# Design review: a minibinder against a Chryseobacterium leucine-rich repeat protein

The target was a leucine-rich repeat domain-containing protein from Chryseobacterium.

Target sequence: MERFPYLEELRVNGSRVDKIEGLDTLRNLKQLLISSTHVEEIEGLESLKNLEVLDLSRNEISKIKGLDNLKNLKRLNLSENNISKVENLDRLINLEFLTLEVNKIKEFDASFLSNLVSECFISLCFTGDYIKEIKDVPKNVTIKFEADHFVPRTLYRSKDLFR

Starting binder: MVTRYYGDVRLEAVAEEDRIVINLYAEDGASGVLEIFEDKVEAYGDEYPGEEPKNPLSVKDIMDIVDNEELIEEALEEQ

Predicted starting complex, target first:
């Protein structure tokens, strides 16, 4: 929208939204929260190149996608969705916080971890007990699991980090 | 206070010191609030114990309303 080209923060909580759209003109947006809604697809975010915080928690999302243009993203909240596979995060090199709590994570594609340029905390708490370990976690990355939720270790064996 | 409709949703707009507050009332009982600041827009549904908040409008609807110059100007004039 031309009226609000300067909008930096949009927060929608508890909406009947089932589709993310209408955001193409918000080029200065830094923070987007669409939470506790009925969104099923991550889409319509391609123009938000300045976005630093994206919160899509408490929706009905099942697939991580549509984030490739968010190269400035620092914080991503996908908690309380229906996500089963961690994937398609390779372009988010500035990520400092990722939470996927309260999902059903069955697969974790760790390839993006080596791309991260900053300290990054990743929480997988309460995702069901499907992932037992993640190998070769870089020193700048901390991953927390439900069963091992208080002991952050450096990059040792996955067992030591996740239990 | 300025009253308008977006579809079947009643909008009640009131200008405050640093924002425009628009209360949202759908015919099916869903309700919520839209707050428009200088560089921020917030929308949320009214909360009830044990229920999820339910704002009756989509993100697109919210942005359509925010871009509605007539409603905003009238609310500011009412002071």
């Amino acid at each position: 929208m031309e009226r609000f080209p300067y909008l930096e923060e949009l927060r929608v909580n508890g909406s009947r939204v089932d589709k993310i759209e209408g955001l193409d003109t918000l080029r200065n947006l830094k923070q987007l929260l669409i939470s506790s809604t009925h969104v099923e697809e991550i889409e319509g975010l391609e123009s938000l190149k300045n976005l630093e915080v994206l919160d899509l928690s408490r929706n009905e999302i099942s697939k991580i996608k549509g984030l490739d243009n968010l190269k400035n993203l620092k914080r991503l909240n996908l908690s309380e969705n229906n996500i089963s596979k961690v994937e398609n995060l390779d372009r988010l090199i500035n990520l400092e916080f990722l939470t996927l709590e309260v999902n059903k994570i069955k697969e974790f594609d760790a390839s993006f971890l080596s791309n991260l340029v900053s300290e990054c905390f990743i929480s997988l708490c309460f995702t069901g007990d499907y992932i037992k370990e993640i190998k070769d976690v870089p020193k700048n990355v901390t991953i927390k699991f439900e069963a091992d939720h208080f002991v952050p270790r450096t990059l040792y064996r996955s067992k030591d980090l996740f239990r | 206070m300025v009253t308008r409709y977006y579809g079947d949703v009643r909008l009640e707009a009131v200008a405050e010191e640093d924002r425009i507050v628009i209360n949202l009332y759908a015919e099916d009982g869903a309700s919520g609030v839209l707050e428009i600041f200088e560089d921020k827009v917030e929308a949320y549904g009214d909360e009830y114990p044990g229920e999820e908040p339910k704002n009756p409008l989509s993100v697109k609807d919210i942005m359509d309303i925010v871009d509605n110059e007539e409603l905003i100007e009238e609310a500011l004039e009412e002071q």

All structures and outcomes here were predicted by computation and judged at the interface, not measured.

## 1. P53->Q/M63->E

In the starting binder, the first parent, loop residue P53 grazed target G14 and S15, while M63 in helix 1 lay against target L10 and L26. The variant scored far below the parent and had no reliably modelled binding mode. Pushing a charge against two leucines was the likelier cause, although the swaps were not tested separately.

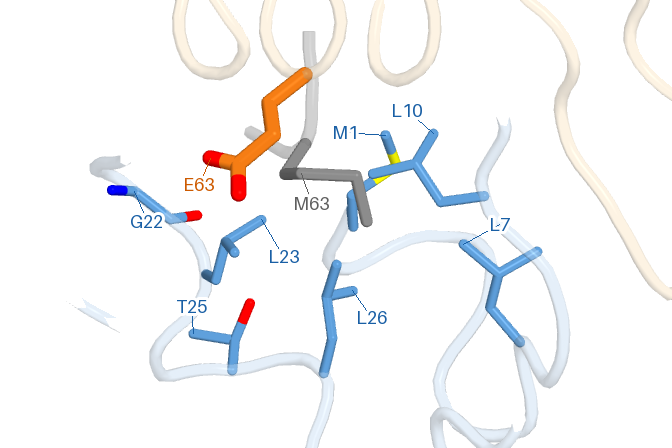
M63->E near target L10 and L26, with the old side chain gray, the new one orange and target residues blue. Throughout, dashed lines are the polar contacts of just the one model drawn; some don't hold up in repeat predictions, and the text doesn't count them.

## 2. I62->W/E69->Q

Binder I62 in helix 1 rested on target V12, and E69 in helix 2 leaned on target R3. Predicted affinity was much lower, and the complex could not be modelled with confidence. Tryptophan may have been too large for the space isoleucine filled, though removing an acid beside the arginine could also have mattered.

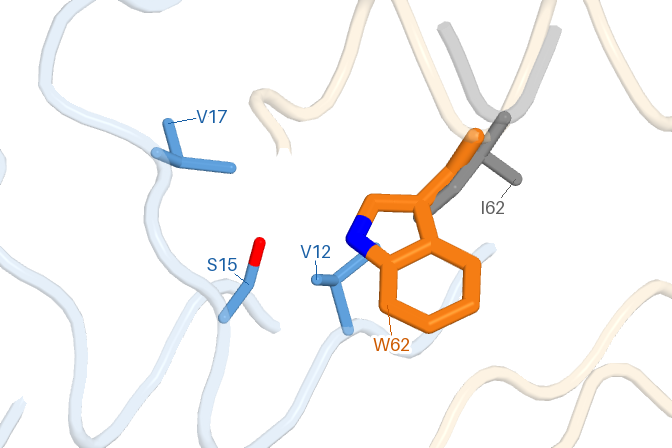
I62->W laid onto the parent's pose, beside target V12, S15 and V17.

## 3. N55->F/V59->K

The binder's loop residue N55 made backbone hydrogen bonds with target G14 and R16 and touched S15. In helix 1, V59 sat against target L23 and I34. This variant badly underperformed the parent in silico. Its placement was uncertain, plausibly because lysine would have had to shed water to enter a hydrophobic site. The phenylalanine may have added to the damage.

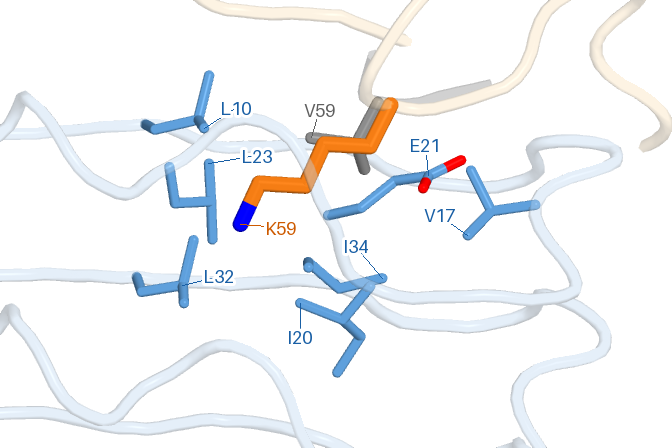
V59->K laid onto the parent's pose, among target I20, L23 and I34.

## 4. V41->T/A43->K

Both swaps lay in binder strand 5, which paired with a target strand. V41 contacted target L7 and L10 and formed backbone bonds with E9 and R11; A43 contacted target V12 and continued the pairing with R11 and N13. By the score, the variant was far inferior, and no dependable complex emerged. A polar hydroxyl among leucines, a long charged chain in place of a methyl group, or both could have disrupted the pairing.

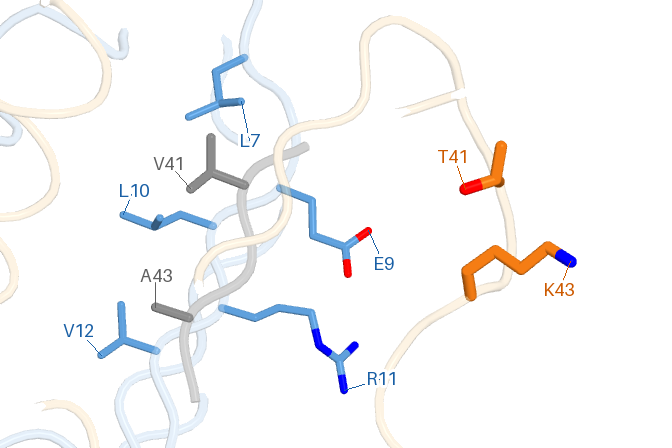
V41->T/A43->K laid onto the parent's pose, along target L7 and E9 through V12.

## 5. K40->N/N55->E

K40 in binder strand 5 lay against target E9, and N55 held the target's G14 to R16 loop. The variant scored below the parent. N40 still touched target E9, while E55 kept only a backbone hydrogen bond to target R16. Binder L57, S58 and V59 gained contacts with target D18, K19 and I20, respectively. Both swaps made the binder more negative, which may have suited this acid-rich surface poorly.

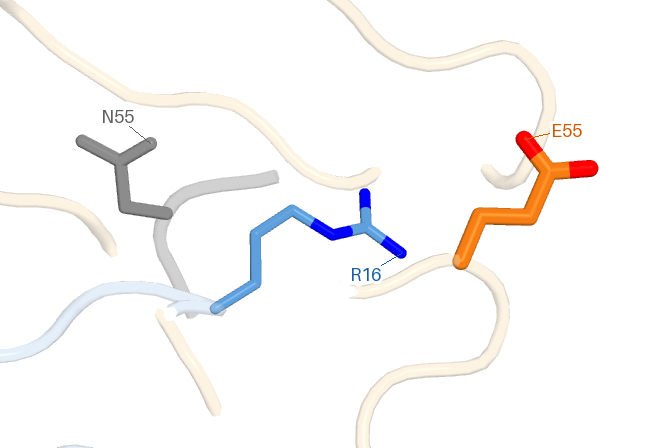
N55->E beside target R16, with the parent laid onto the new pose.

## 6. D39->P/V41->I

Binder D39, in the loop before strand 5, made backbone bonds with target E8 and E9, its charge close to that of E8. V41 nestled against target L7 and L10. Predicted affinity came out lower. The backbone bonds survived, P39 rested on target E8, and I41 additionally reached target F4. Binder E38 and V59 also gained contacts, with target F4 and I20. The contacts did not explain the loss; strain from proline or crowding by isoleucine was possible.

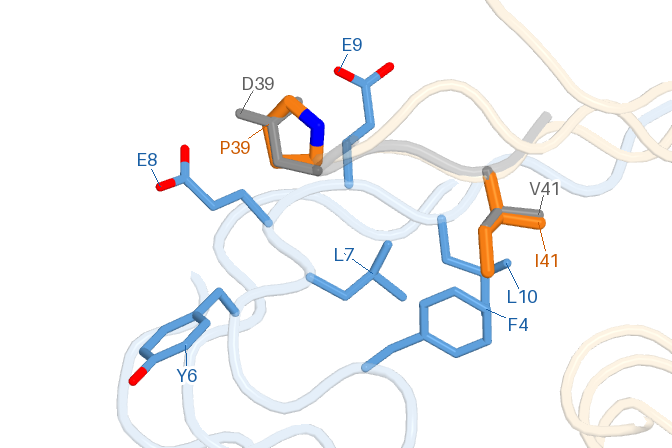
D39->P/V41->I beside target F4 and Y6 through L10.

## 7. K54->R/D67->N

The binder's loop residue K54 only brushed target G14, and D67 in helix 1 was similarly marginal at target R3. The variant scored about level with the parent and was not kept. R54 approached the like charge of target R16, N67 skimmed target R3 and F4, and binder E69 picked up target M1. Neither original side chain appeared essential.

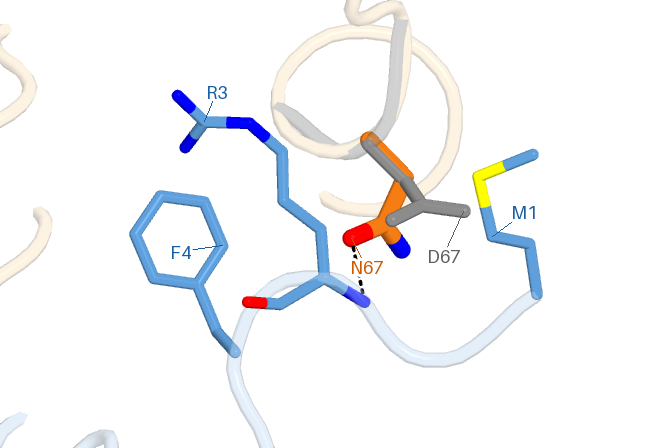
D67->N near target M1, R3 and F4, with the parent laid onto the new pose.

## 8. V41->F/N55->K

These swaps replaced the strand valine facing target L7 and L10 and the loop asparagine bonded to target G14 and R16. The result was far inferior by the score, with no trustworthy placement of the binder. An aromatic ring may have wedged the paired strands apart, and lysine may have been repelled by target R16.

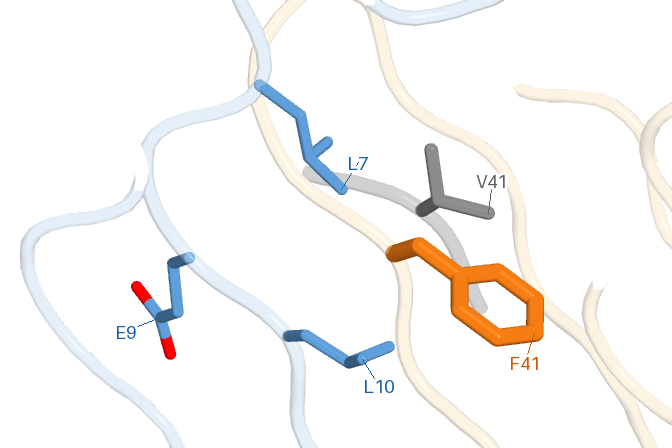
V41->F beside target L7, E9 and L10.

## 9. K60->A/V66->A

Two helix 1 side chains were shortened: K60, which lay along target E21, and V66, which touched target F4. Predicted affinity was essentially unchanged, and the parent stayed. Both alanines kept those partners, and A60 added a backbone bond with target E21. Binder L57 gained contacts with target R16 and D18, but I62 lost target V12 and binder E52 neared the like charge of D18. Gains and losses may have cancelled.

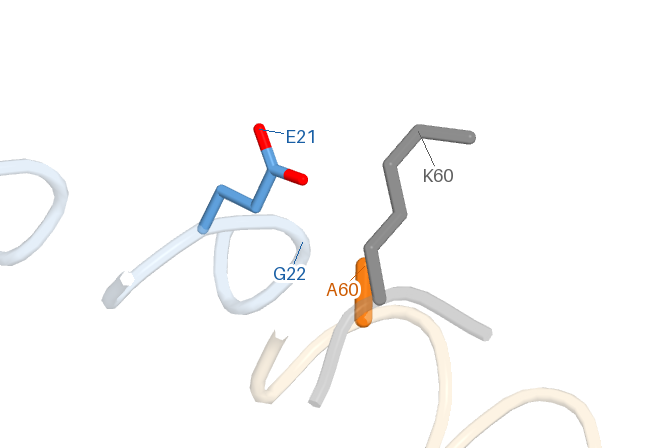
K60->A beside target E21 and G22.

## 10. N55->D/N68->D

Binder N55 engaged target G14, S15 and R16, whereas N68, in another loop, had no lasting target contact. In silico, the variant underperformed the parent. D55 retained just a backbone hydrogen bond to target R16, D68 stayed free, and L57 gained a backbone bond with target D18. The resemblance to variant 5 suggested that an acid at position 55 was unfavorable, although neither variant isolated it.

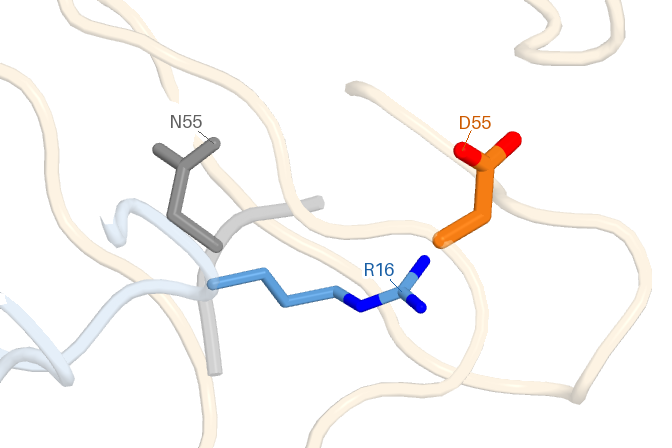
N55->D beside target R16, with the parent laid onto the new pose.

## 11. V41->T/D67->E

In the parent, V41 met target L7 and L10, and D67 made only glancing contact with target R3. The variant scored far below it and gave no convincing complex. Because position 67 had tolerated asparagine, suspicion fell on threonine, which matches valine in shape but would set a hydroxyl against nonpolar side chains.

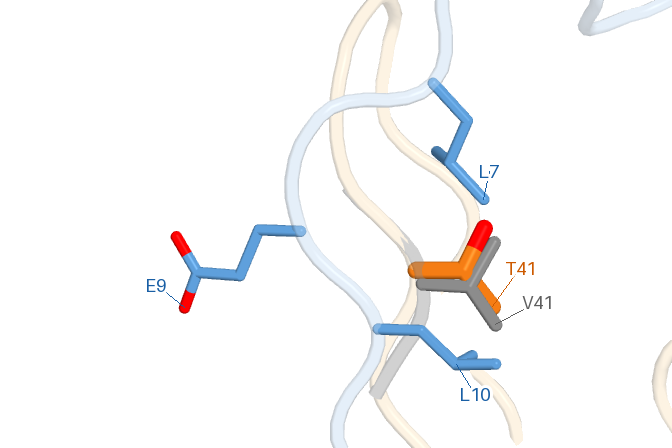
V41->T beside target L7, E9 and L10.

## 12. V41->S/M63->F

Binder V41 and M63 both touched target L10, one from the strand and one from the helix, and also reached target L7 and L26, respectively. With both swapped, predicted affinity was far lower and the binding mode was unresolved. Serine probably covered the leucines poorly, and rigid phenylalanine may not have fitted where flexible methionine did.

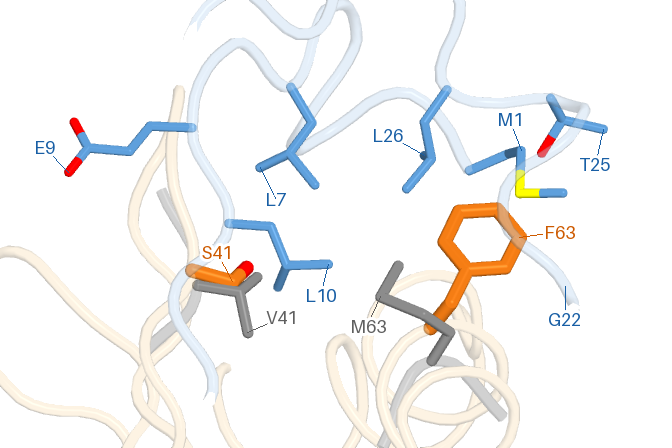
V41->S/M63->F around target L7, L10 and L26.

## 13. L57->M/E69->K

L57, in the binder loop before helix 1, made a backbone hydrogen bond to target S15, and E69 rested on target R3. The variant outperformed the parent in silico and replaced it. M57 lay against target R16 and formed backbone bonds with R16 and D18, while K69 only grazed target R3. Binder S58 and V59 gained target K19 and I20.

Unbranched methionine may have helped the loop settle along the target. However, similar contacts had appeared in variants 5 and 9 without benefit, and the charge reversal at position 69 could also have contributed.

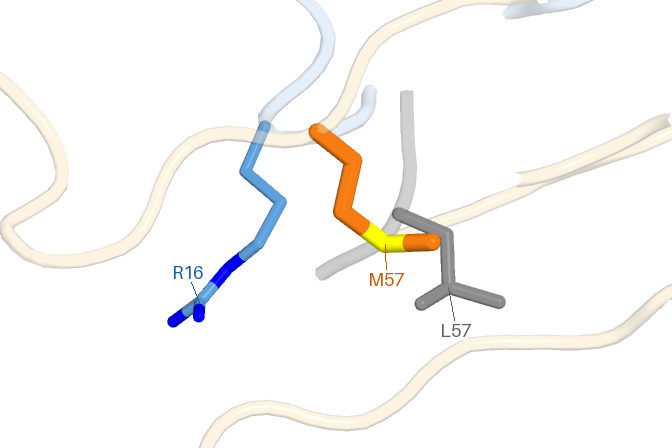
L57->M beside target R16, with the previous binder laid onto the new pose.

## 14. D39->L/G45->F

In the new parent, D39 still put an acid next to target E8, and G45 in strand 5 offered only backbone bonds to target N13 and G14. Predicted affinity was higher, and both swaps were carried forward. L39 kept the backbone pairing with target E8 and E9 and contacted the Y6 and E8 residues. F45 kept the bond to target N13 and covered G14, R16 and V17. Relief of charge repulsion and added packing at both ends of the strand were plausible reasons, in unknown proportions.

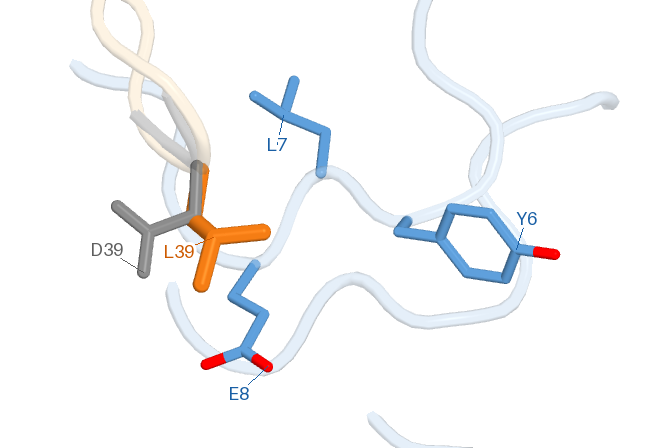
D39->L beside target Y6, L7 and E8.

## 15. A43->Q/E51->V

Binder A43 sat against target V12 within the strand pairing, while loop residue E51 scarcely reached target H38. The variant scored far below the parent, and its position on the target was uncertain. As in variant 4, a longer polar side chain at position 43 may have lacked room, though each case included a second swap.

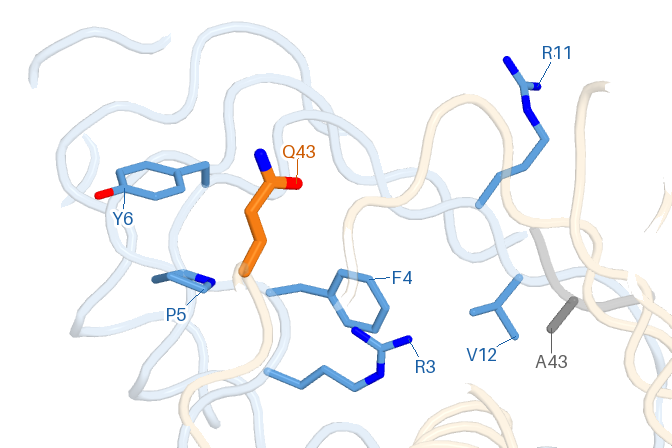
A43->Q laid onto the parent's pose, with target F4, R11 and V12 among the residues drawn.

## 16. V41->T/P53->F

Binder V41 still faced target L7 and L10, and P53 by now fitted against target S15, R16 and H38. The pair underperformed by a wide margin in silico, leaving no reliable model of the complex. Threonine at position 41 had now accompanied a large loss with three different partner swaps, pointing again to its polarity. Losing the proline's fit may have compounded it.

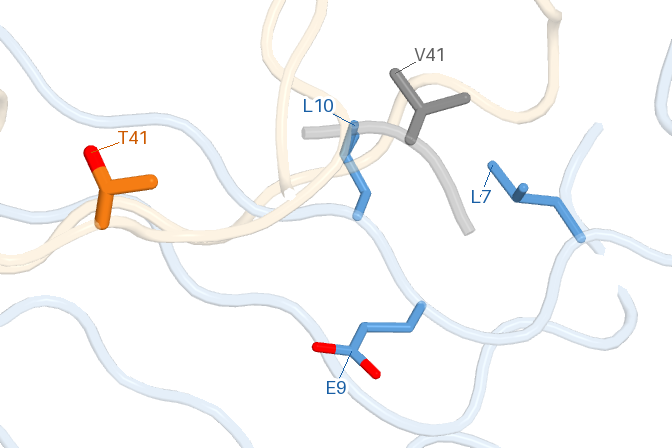
V41->T laid onto the parent's pose, beside target L7, E9 and L10.

## 17. N55->S/I72->T

In this parent, N55 made only a backbone hydrogen bond to target R16, and I72 in helix 2 had no persistent target partner. The variant was comparable by the score and was not adopted. S55 preserved the bond, and T72 added a hydrogen bond to target R3 without evident benefit. A small neutral residue seemed sufficient at position 55.

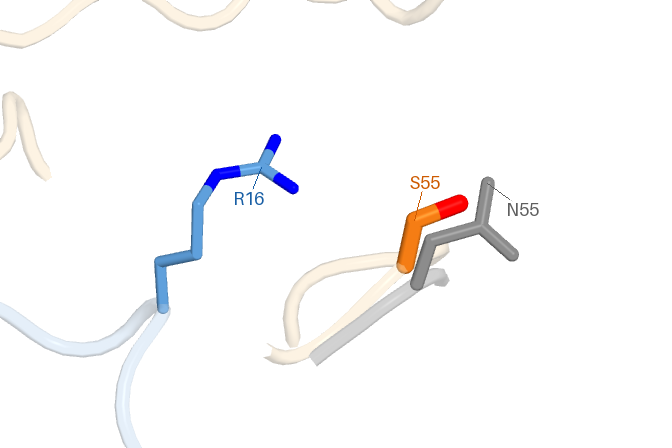
N55->S beside target R16.

## 18. L39->T/E47->Q

Binder L39 lay against target Y6 and E8, and loop residue E47 lightly brushed target N13, G14, S15 and S36. Predicted affinity barely moved, so the parent was retained. T39 lost target Y6 but kept the E8 contact and the backbone pairing, and Q47 remained peripheral. This suggested that contact with target Y6 was not central to the gain in variant 14.

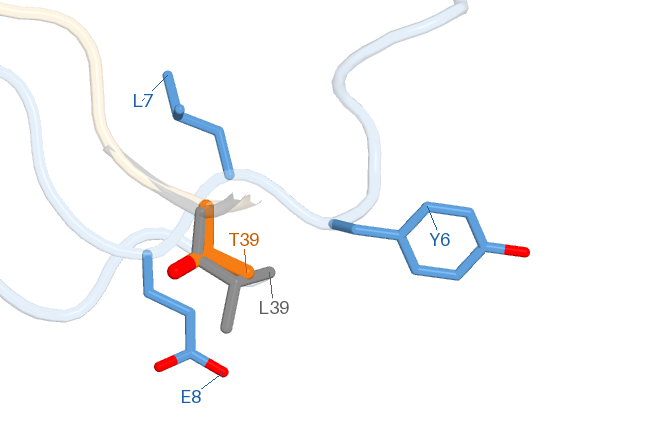
L39->T beside target Y6, L7 and E8.

## The resulting design and what the target favors

The best design was variant 14, which carried D39->L/G45->F/L57->M/E69->K. It scored far above the starting binder, and its interface was predicted with confidence.

Final binder: MVTRYYGDVRLEAVAEEDRIVINLYAEDGASGVLEIFELKVEAYFDEYPGEEPKNPMSVKDIMDIVDNKELIEEALEEQ

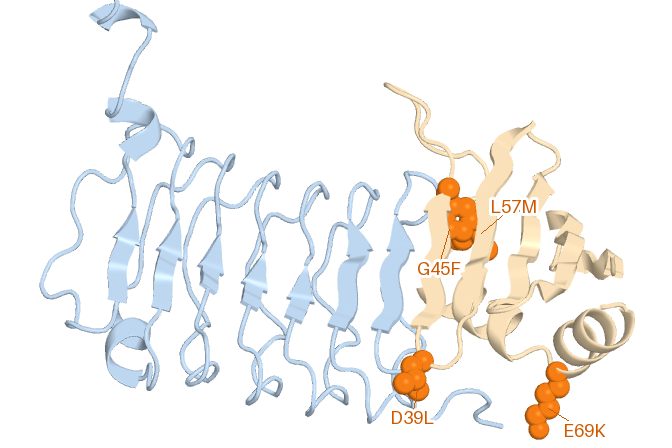
The final complex, with the target pale blue, the binder pale orange and the side chains changed from the start as orange spheres.

The predictions favored backbone pairing of binder residues 39 to 45 with target E8 to N13, with valine at 41 and a small alanine at 43. Beside that strand, they favored aliphatic V59, I62 and M63 over the target's hydrophobic L10, V12, I20, L23 and L26. The gains came in pairs: methionine at 57 with lysine at 69, then an uncharged residue at 39 with phenylalanine at 45. Binder F45, P53 and M57 all gathered around target R16, which also formed a salt bridge with binder D28.

Binder positions 54, 60, 66, 67 and 72 tolerated the swaps of variants 7, 9 and 17, and position 55 accepted asparagine or serine. With the caution that every swap was tested alongside another, the predictions disfavored polar or larger residues at 41, long side chains at 43, acids at 55, charges at 59 or 63, and bulky aromatics at 62 or 63.